# Side-chain replacements in a minibinder against a DUF3969 protein

The target is a DUF3969 domain-containing protein from Bacillaceae: MDQLLLNATSKEELEKILLLNVVGLIEGINENSITIEEAEKVLFSPYIMKLVDSMGISKEVLEVIHLGTELEDVESLIPEKLPESLIEIKEKSINLLEKRKEHKFQDKVIKKY

The starting design is a 71-residue minibinder: NRIKALFERISRNGLEDEAVKAEQQALIRGMADVKAARGESEETRRRAREGRDEAFERLARLADRKLAAQQ

This is the structural model for those sequences.
């Protein structure tokens, strides 16, 4: 089976792709359409944090992903706070996207691998 | 596990004010940092565990003070 690649041509494009995925995952969790475990496989893991940090993304974007990696423990230890945690991550992500509004994607992001 | 027992004790005794909530979040951040340190140097892993343990001790002491104040 063919594979698809999300292709970023700059750090700014990478940051926007990551933030868009964060927002989608948060809404998926909020609507019970995906689990936190699934979101960890997609983005909210130490593996992803180390990878994107090595690529030099901003501390603010890394922090949003770091907050995502905390969600499993929030759910396990203080589940009544989970809705607030999801709102916080989404709001921070949207704010970071807004700051990057003028940096446009140059071409199609999804490519055949 | 002792972290879950501490959180349950806080909940059972209704100790969640803003200070307790802040320390709960600090401990959850410390737990995440330990997970993120996996595969790093021994020094990096040790620092992460120490940070988590310090956050645990701060929360435990705060919970003890709040509980004592409920006399």
């Amino acid at each position: 089976m063919d594979q698809l690649l999300l292709n970023a041509t700059s750090k700014e494009e990478l940051e926007k792709i990551l933030l868009l995925n964060v927002v989608g995952l948060i809404e998926g969790i909020n609507e019970n359409s995906i689990t936190i475990e699934e979101a960890e496989k997609v983005l909210f893991s130490p593996y992803i944090m180390k990878l994107v940090d090595s690529m030099g993304i901003s501390k603010e974007v890394l922090e949003v992903i770091h907050l995502g990696t905390e969600l499993e423990d929030v759910e396990s230890l203080i589940p009544e706070k989970l809705p607030e945690s999801l709102i916080e991550i989404k709001e921070k992500s949207i704010n970071l996207l807004e700051k990057r509004k003028e940096h446009k994607f140059q071409d199609k992001v999804i490519k055949k691998y | 596990n002792r972290i879950k027992a501490l959180f349950e004790r806080i909940s059972r005794n209704g100790l969640e004010d803003e200070a307790v909530k802040a320390e709960q979040q600090a401990l959850i951040r410390g737990m995440a940092d330990v997970k993120a340190a996996r595969g790093e140097s021994e020094e990096t892993r040790r620092r992460a565990r120490e940070g988590r343990d310090e956050a645990f001790e701060r929360l435990a002491r705060l919970a003890d003070r709040k509980l004592a104040a409920q006399q």

The site on the target is mostly helical. It includes an acidic stretch (Glu63, Glu70, Glu72, Asp73) beside His66 and a hydrophobic patch (Val74, Leu77, Ile78), flanked by Lys50 and Lys81. The binder faces it mainly with helix 2.

Every structure and binding outcome here comes from computation, with nothing measured. Each candidate makes one replacement in the running best, initially the starting design.

## Histidine in place of Arg29

The binder's Arg29, on helix 2, forms salt bridges with target Glu63 and Glu70 and rests against His66. Histidine here is predicted to make the binder less potent than the running best.

His29 still meets His66 and hydrogen-bonds to Glu70, but the salt bridges disappear. A shorter, mostly neutral side chain probably serves this acidic surface less well.

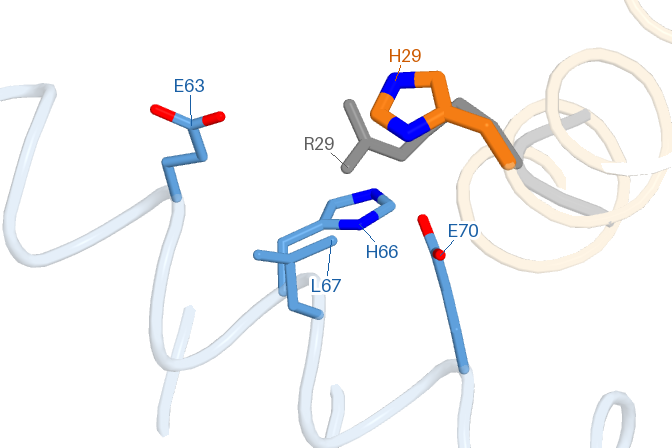
Histidine (orange) in place of Arg29 (gray), with target Glu63, His66, Leu67 and Glu70 (blue). Throughout, dashed lines are the polar contacts of just the one model drawn; the text counts only contacts that most of the models share.

## Isoleucine in place of Phe7

On binder helix 1, Phe7 lies against target Leu77 and Ile78. If isoleucine takes its place, binding is expected to fall sharply.

Ile7 retains only Ile78, which the binder's Gln24 now also contacts. The short, beta-branched side chain may fit this patch poorly.

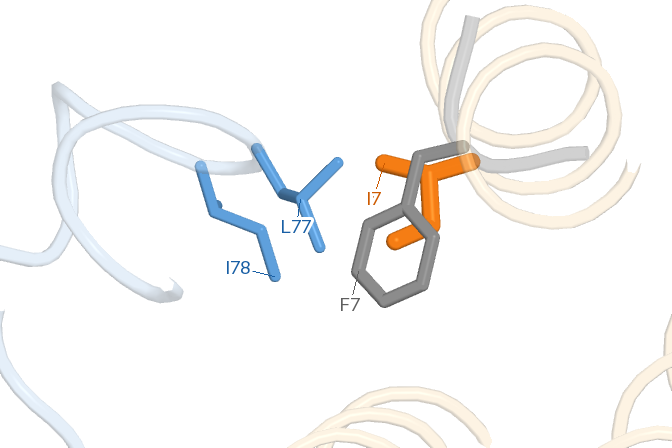
Isoleucine in place of Phe7, with target Leu77 and Ile78.

## Tryptophan in place of Ile3

Ile3, also on binder helix 1, only grazes target Leu77. Following replacement with tryptophan, predicted binding is reduced.

The larger ring makes the same marginal contact, so the contacts do not explain the loss.

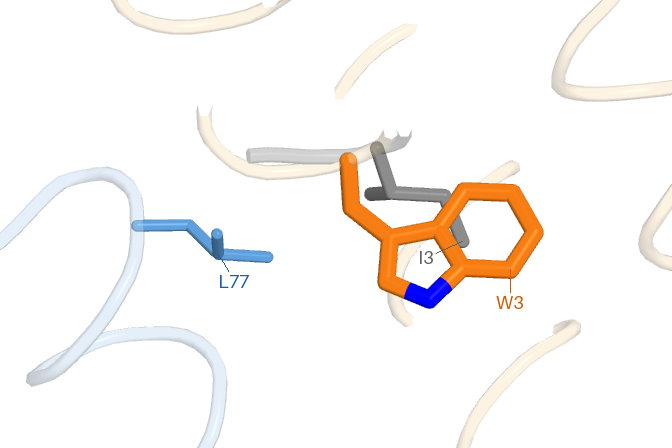
Tryptophan in place of Ile3, with target Leu77.

## Tyrosine in place of Arg29

This candidate puts tyrosine where the binder's Arg29 pairs with target Glu63 and Glu70. Swapped into the running best, it severely impairs modelled binding.

Tyr29 leans on the target's His66 but engages neither glutamate. Aromatic bulk is apparently no substitute for positive charge here.

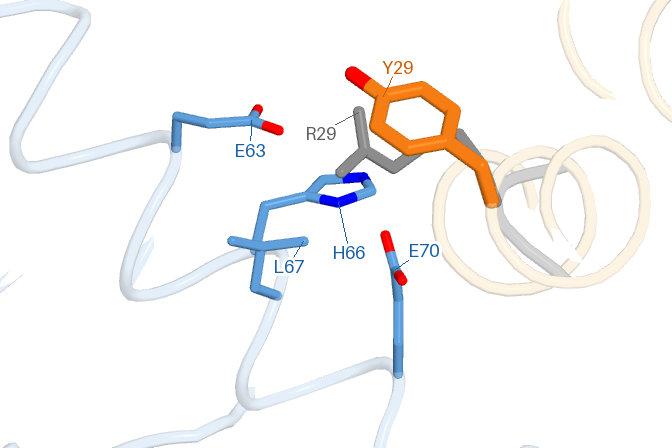
Tyrosine in place of Arg29, with target Glu63, His66, Leu67 and Glu70.

## Asparagine in place of Arg29

Here a small amide replaces the binder arginine that reaches target Glu63, His66 and Glu70. The binder bearing asparagine is predicted to underperform the running best by a wide margin.

The complex cannot be modelled reliably, leaving the new contacts unknown. Lost charge and reach are a plausible cause.

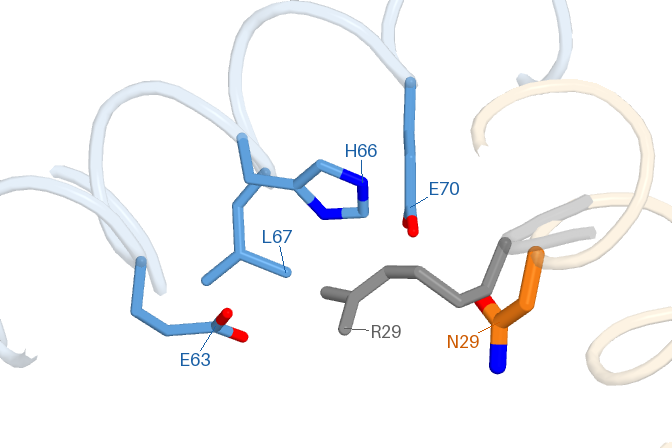
Asparagine in place of Arg29, with target Glu63, His66, Leu67 and Glu70.

## Glutamate in place of Asp64

Asp64, on binder helix 3, has no consistent contact with the target. Glutamate is expected to leave the binder about as potent as the running best.

Glu64 finds no partner either, as seems reasonable for a conservative change away from the interface. Asp64 stays.

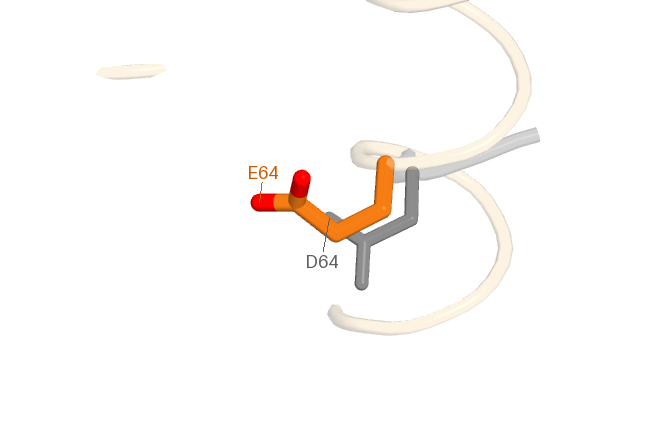
Glutamate in place of Asp64, with no target residue near enough to draw.

## Glycine in place of Met31

Met31, on binder helix 2, nestles against target Asp73 and Leu77. If glycine is put there, computed binding drops steeply.

Gly31 holds neither contact. Removing the side chain likely leaves a gap, and glycine may also loosen the helix.

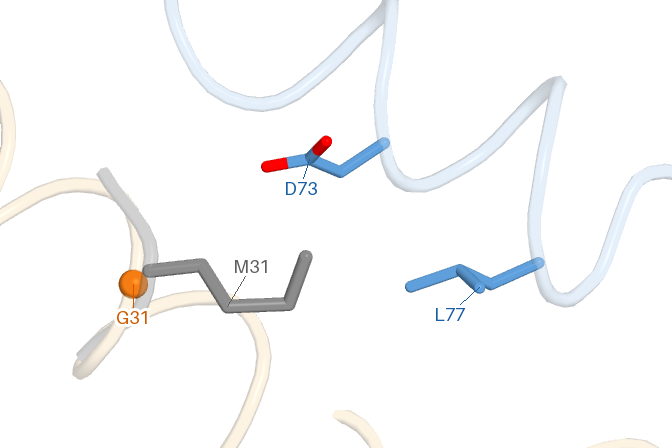
Glycine in place of Met31, with target Asp73 and Leu77.

## Tyrosine in place of Asp33

Asp33, on binder helix 2, hydrogen-bonds to target His66. After the change to tyrosine, modelled binding is weaker.

Tyr33 touches His66 without that bond. Elsewhere in the binder, Ile28 gains contact with target Leu77, while Arg29 loses its close fit against target Glu70. The added contacts seem not to repay these losses.

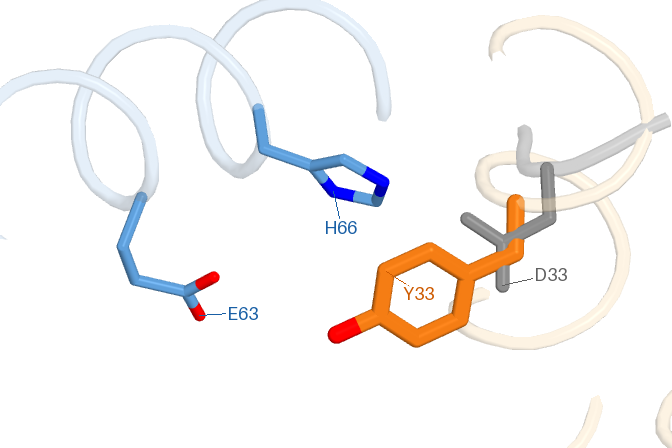
Tyrosine in place of Asp33, with target Glu63 and His66.

## Methionine in place of Gln25

Gln25, on binder helix 2, lies alongside target Lys81. Introduced into the running best, methionine boosts predicted binding.

Met25 has the same partner, so the contacts alone do not explain the gain. A nonpolar side chain may better suit the lysine's hydrocarbon stem and the hydrophobic patch nearby. Met25 is carried forward.

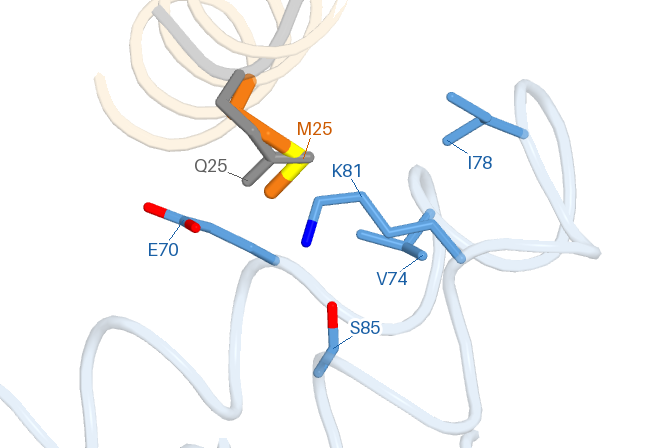
Methionine in place of Gln25, with target Glu70, Val74, Ile78, Lys81 and Ser85.

## Isoleucine in place of Met31

This candidate changes the binder methionine resting on target Asp73 and Leu77. With isoleucine there, the binder is predicted to fall short of the running best.

Ile31 only brushes those residues, and the binder's Lys4 loses contact with Leu77. Together with the glycine result, this suggests that the position needs reach as well as hydrophobicity. Met31 stays.

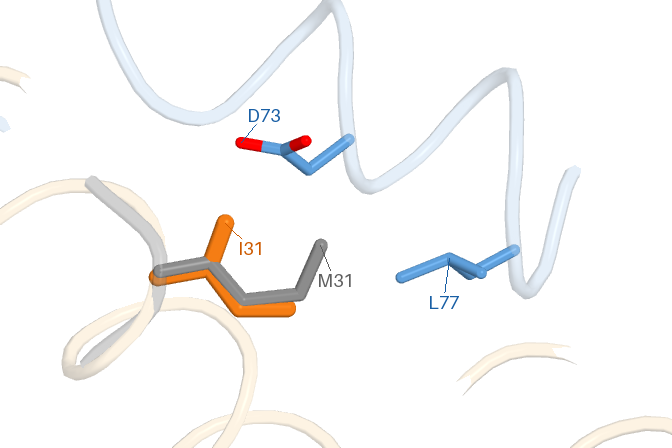
Isoleucine in place of Met31, with target Asp73 and Leu77.

## Lysine in place of Ile3

The binder's Ile3 sits at the fringe of the interface, just within reach of target Leu77. Lysine here leaves predicted potency about level with the running best.

Lys3 makes no lasting target contact, suggesting that the original light touch contributes little. The replacement is not kept.

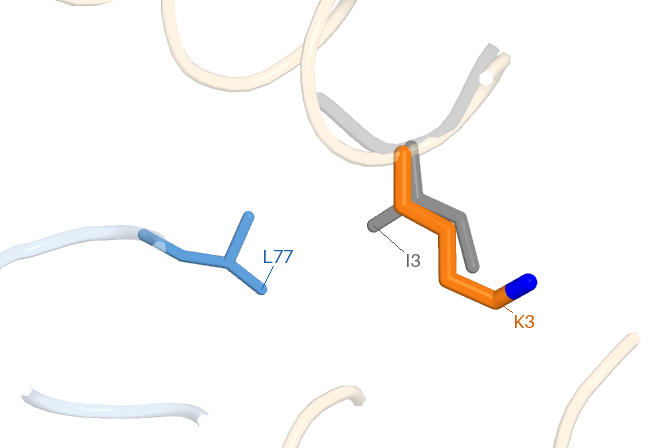
Lysine in place of Ile3, with target Leu77.

## Glutamate in place of Lys21

Lys21, on binder helix 2, has no regular partner on the target. If glutamate replaces it, binding is predicted to rise.

Glu21 settles against target Lys81 and forms a salt bridge with it. That attraction appears to outweigh any repulsion from the target's nearby Glu84. Glu21 joins Met25 in the running best.

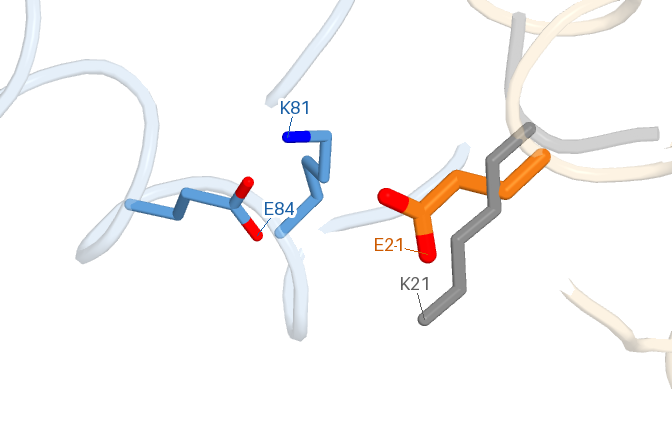
Glutamate in place of Lys21, with target Lys81 and Glu84.

## Isoleucine in place of Ala36

Near the end of binder helix 2, Ala36 scarcely reaches target Pro46 and Lys50. Following replacement with isoleucine, computed binding is enhanced.

Ile36 fits against target Pro46, Met49 and His66, with a backbone hydrogen bond to Lys50. The binder's Met25 also gains contact with target Val74. The larger side chain probably fills space that alanine leaves empty, and Ile36 is carried forward.

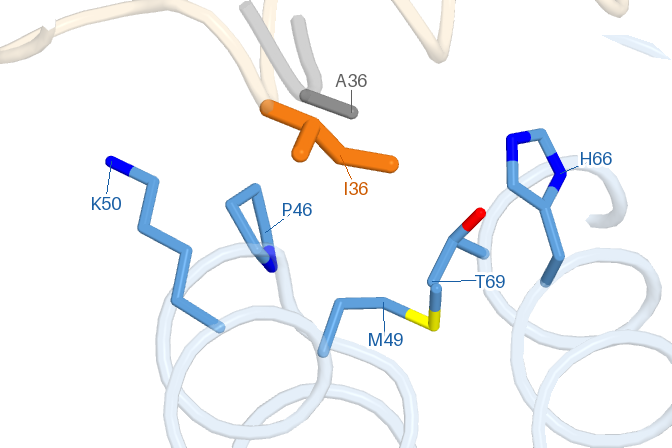
Isoleucine in place of Ala36, with target Pro46, Met49, Lys50, His66 and Thr69.

## Tryptophan in place of Met25

The binder's Met25 now touches target Val74 and Lys81. Swapped into the running best, tryptophan does not appreciably alter predicted binding.

Trp25 keeps those partners and adds Ile78, while binder Lys4 hydrogen-bonds to the backbone of target Ser76. However, binder Gln24 loses Ile78, and binder Glu21 sits less snugly on Lys81, though farther from target Glu84. Gains and losses may cancel, and Met25 stays.

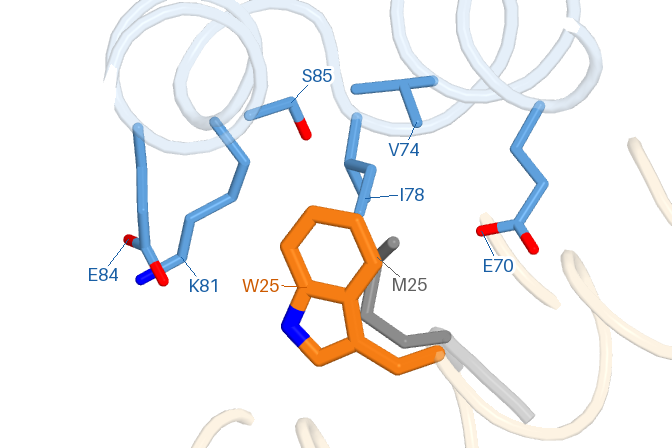
Tryptophan in place of Met25, with target Glu70, Val74, Ile78, Lys81, Glu84 and Ser85.

## Methionine in place of Phe7

This candidate exchanges the binder's ring over target Leu77 and Ile78 for a flexible chain. The binder bearing methionine is predicted to perform like the running best.

Met7 only skims those residues, so contacts alone do not explain why it is tolerated when isoleucine is so costly. Its longer, unbranched shape may suit the helix and the patch better. Phe7 is retained.

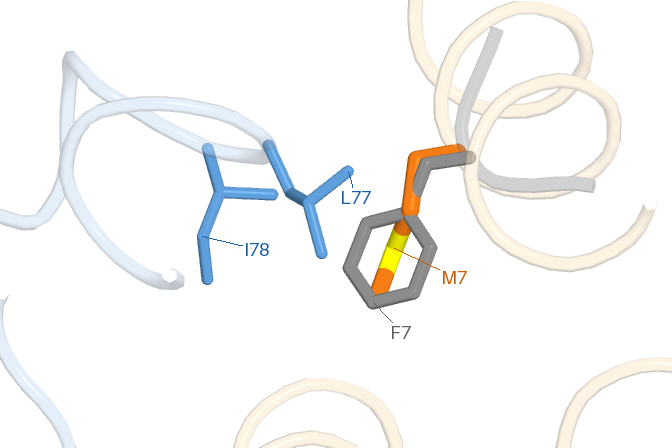
Methionine in place of Phe7, with target Leu77 and Ile78.

## Tyrosine in place of Glu21

The binder's Glu21 forms a salt bridge with target Lys81, close to the like-charged Glu84. Tyrosine is expected to make the binder roughly as potent as the running best.

Tyr21 lies against target Glu80 and Lys81 and hydrogen-bonds to Glu80. These contacts, plus relief from repulsion, may offset the lost salt bridge. Glu21 remains.

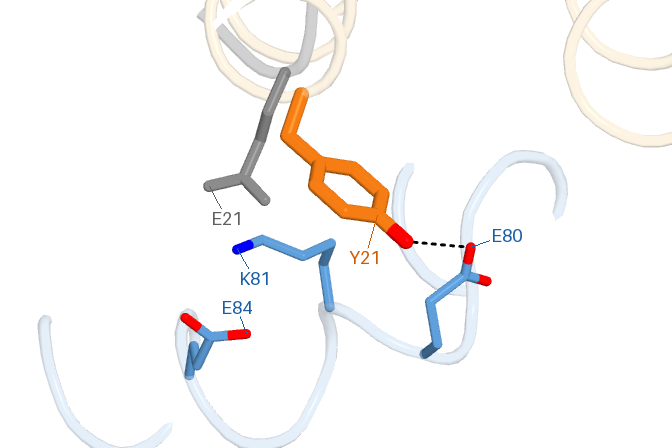
Tyrosine in place of Glu21, with target Glu80, Lys81 and Glu84.

## The resulting design

The best design overall has glutamate in place of Lys21, methionine in place of Gln25 and isoleucine in place of Ala36: NRIKALFERISRNGLEDEAVEAEQMALIRGMADVKIARGESEETRRRAREGRDEAFERLARLADRKLAAQQ

Its predicted binding is far better than that of the starting design, and its interface is modelled with confidence.

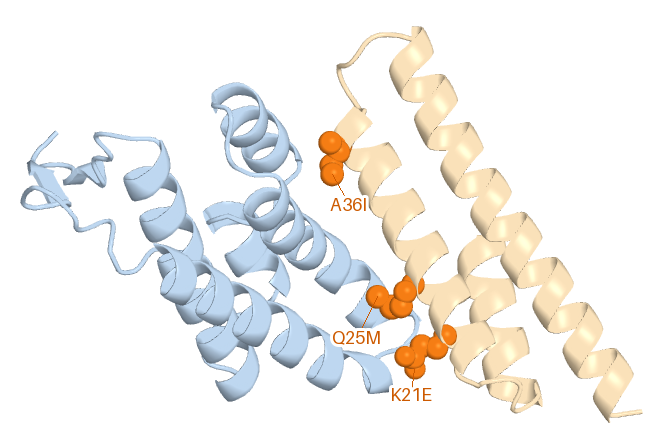
The whole final complex, with the target pale blue, the binder pale orange and the changed side chains Glu21, Met25 and Ile36 as orange spheres.

## What this target wants from a binder

The predictions favor an interface carried by binder helix 2. At its centre they prefer arginine at 29 for target Glu63 and Glu70, a long nonpolar methionine at 31 for Asp73 and Leu77, and a hydrogen-bonding aspartate at 33 for His66. From helix 1, phenylalanine or methionine at 7 suits the target's Leu77 and Ile78.

Toward the ends of the site, they favor isoleucine at binder position 36 against target Pro46 and Met49, methionine or tryptophan at 25 beside Val74 and Lys81, and glutamate or tyrosine at 21 to engage Lys81. The replacements tried at binder positions 3 and 64 bring no predicted gain.

The predictions argue against neutral replacements for the binder's Arg29, shorter side chains at 31, isoleucine at 7, tyrosine at 33 and tryptophan at 3.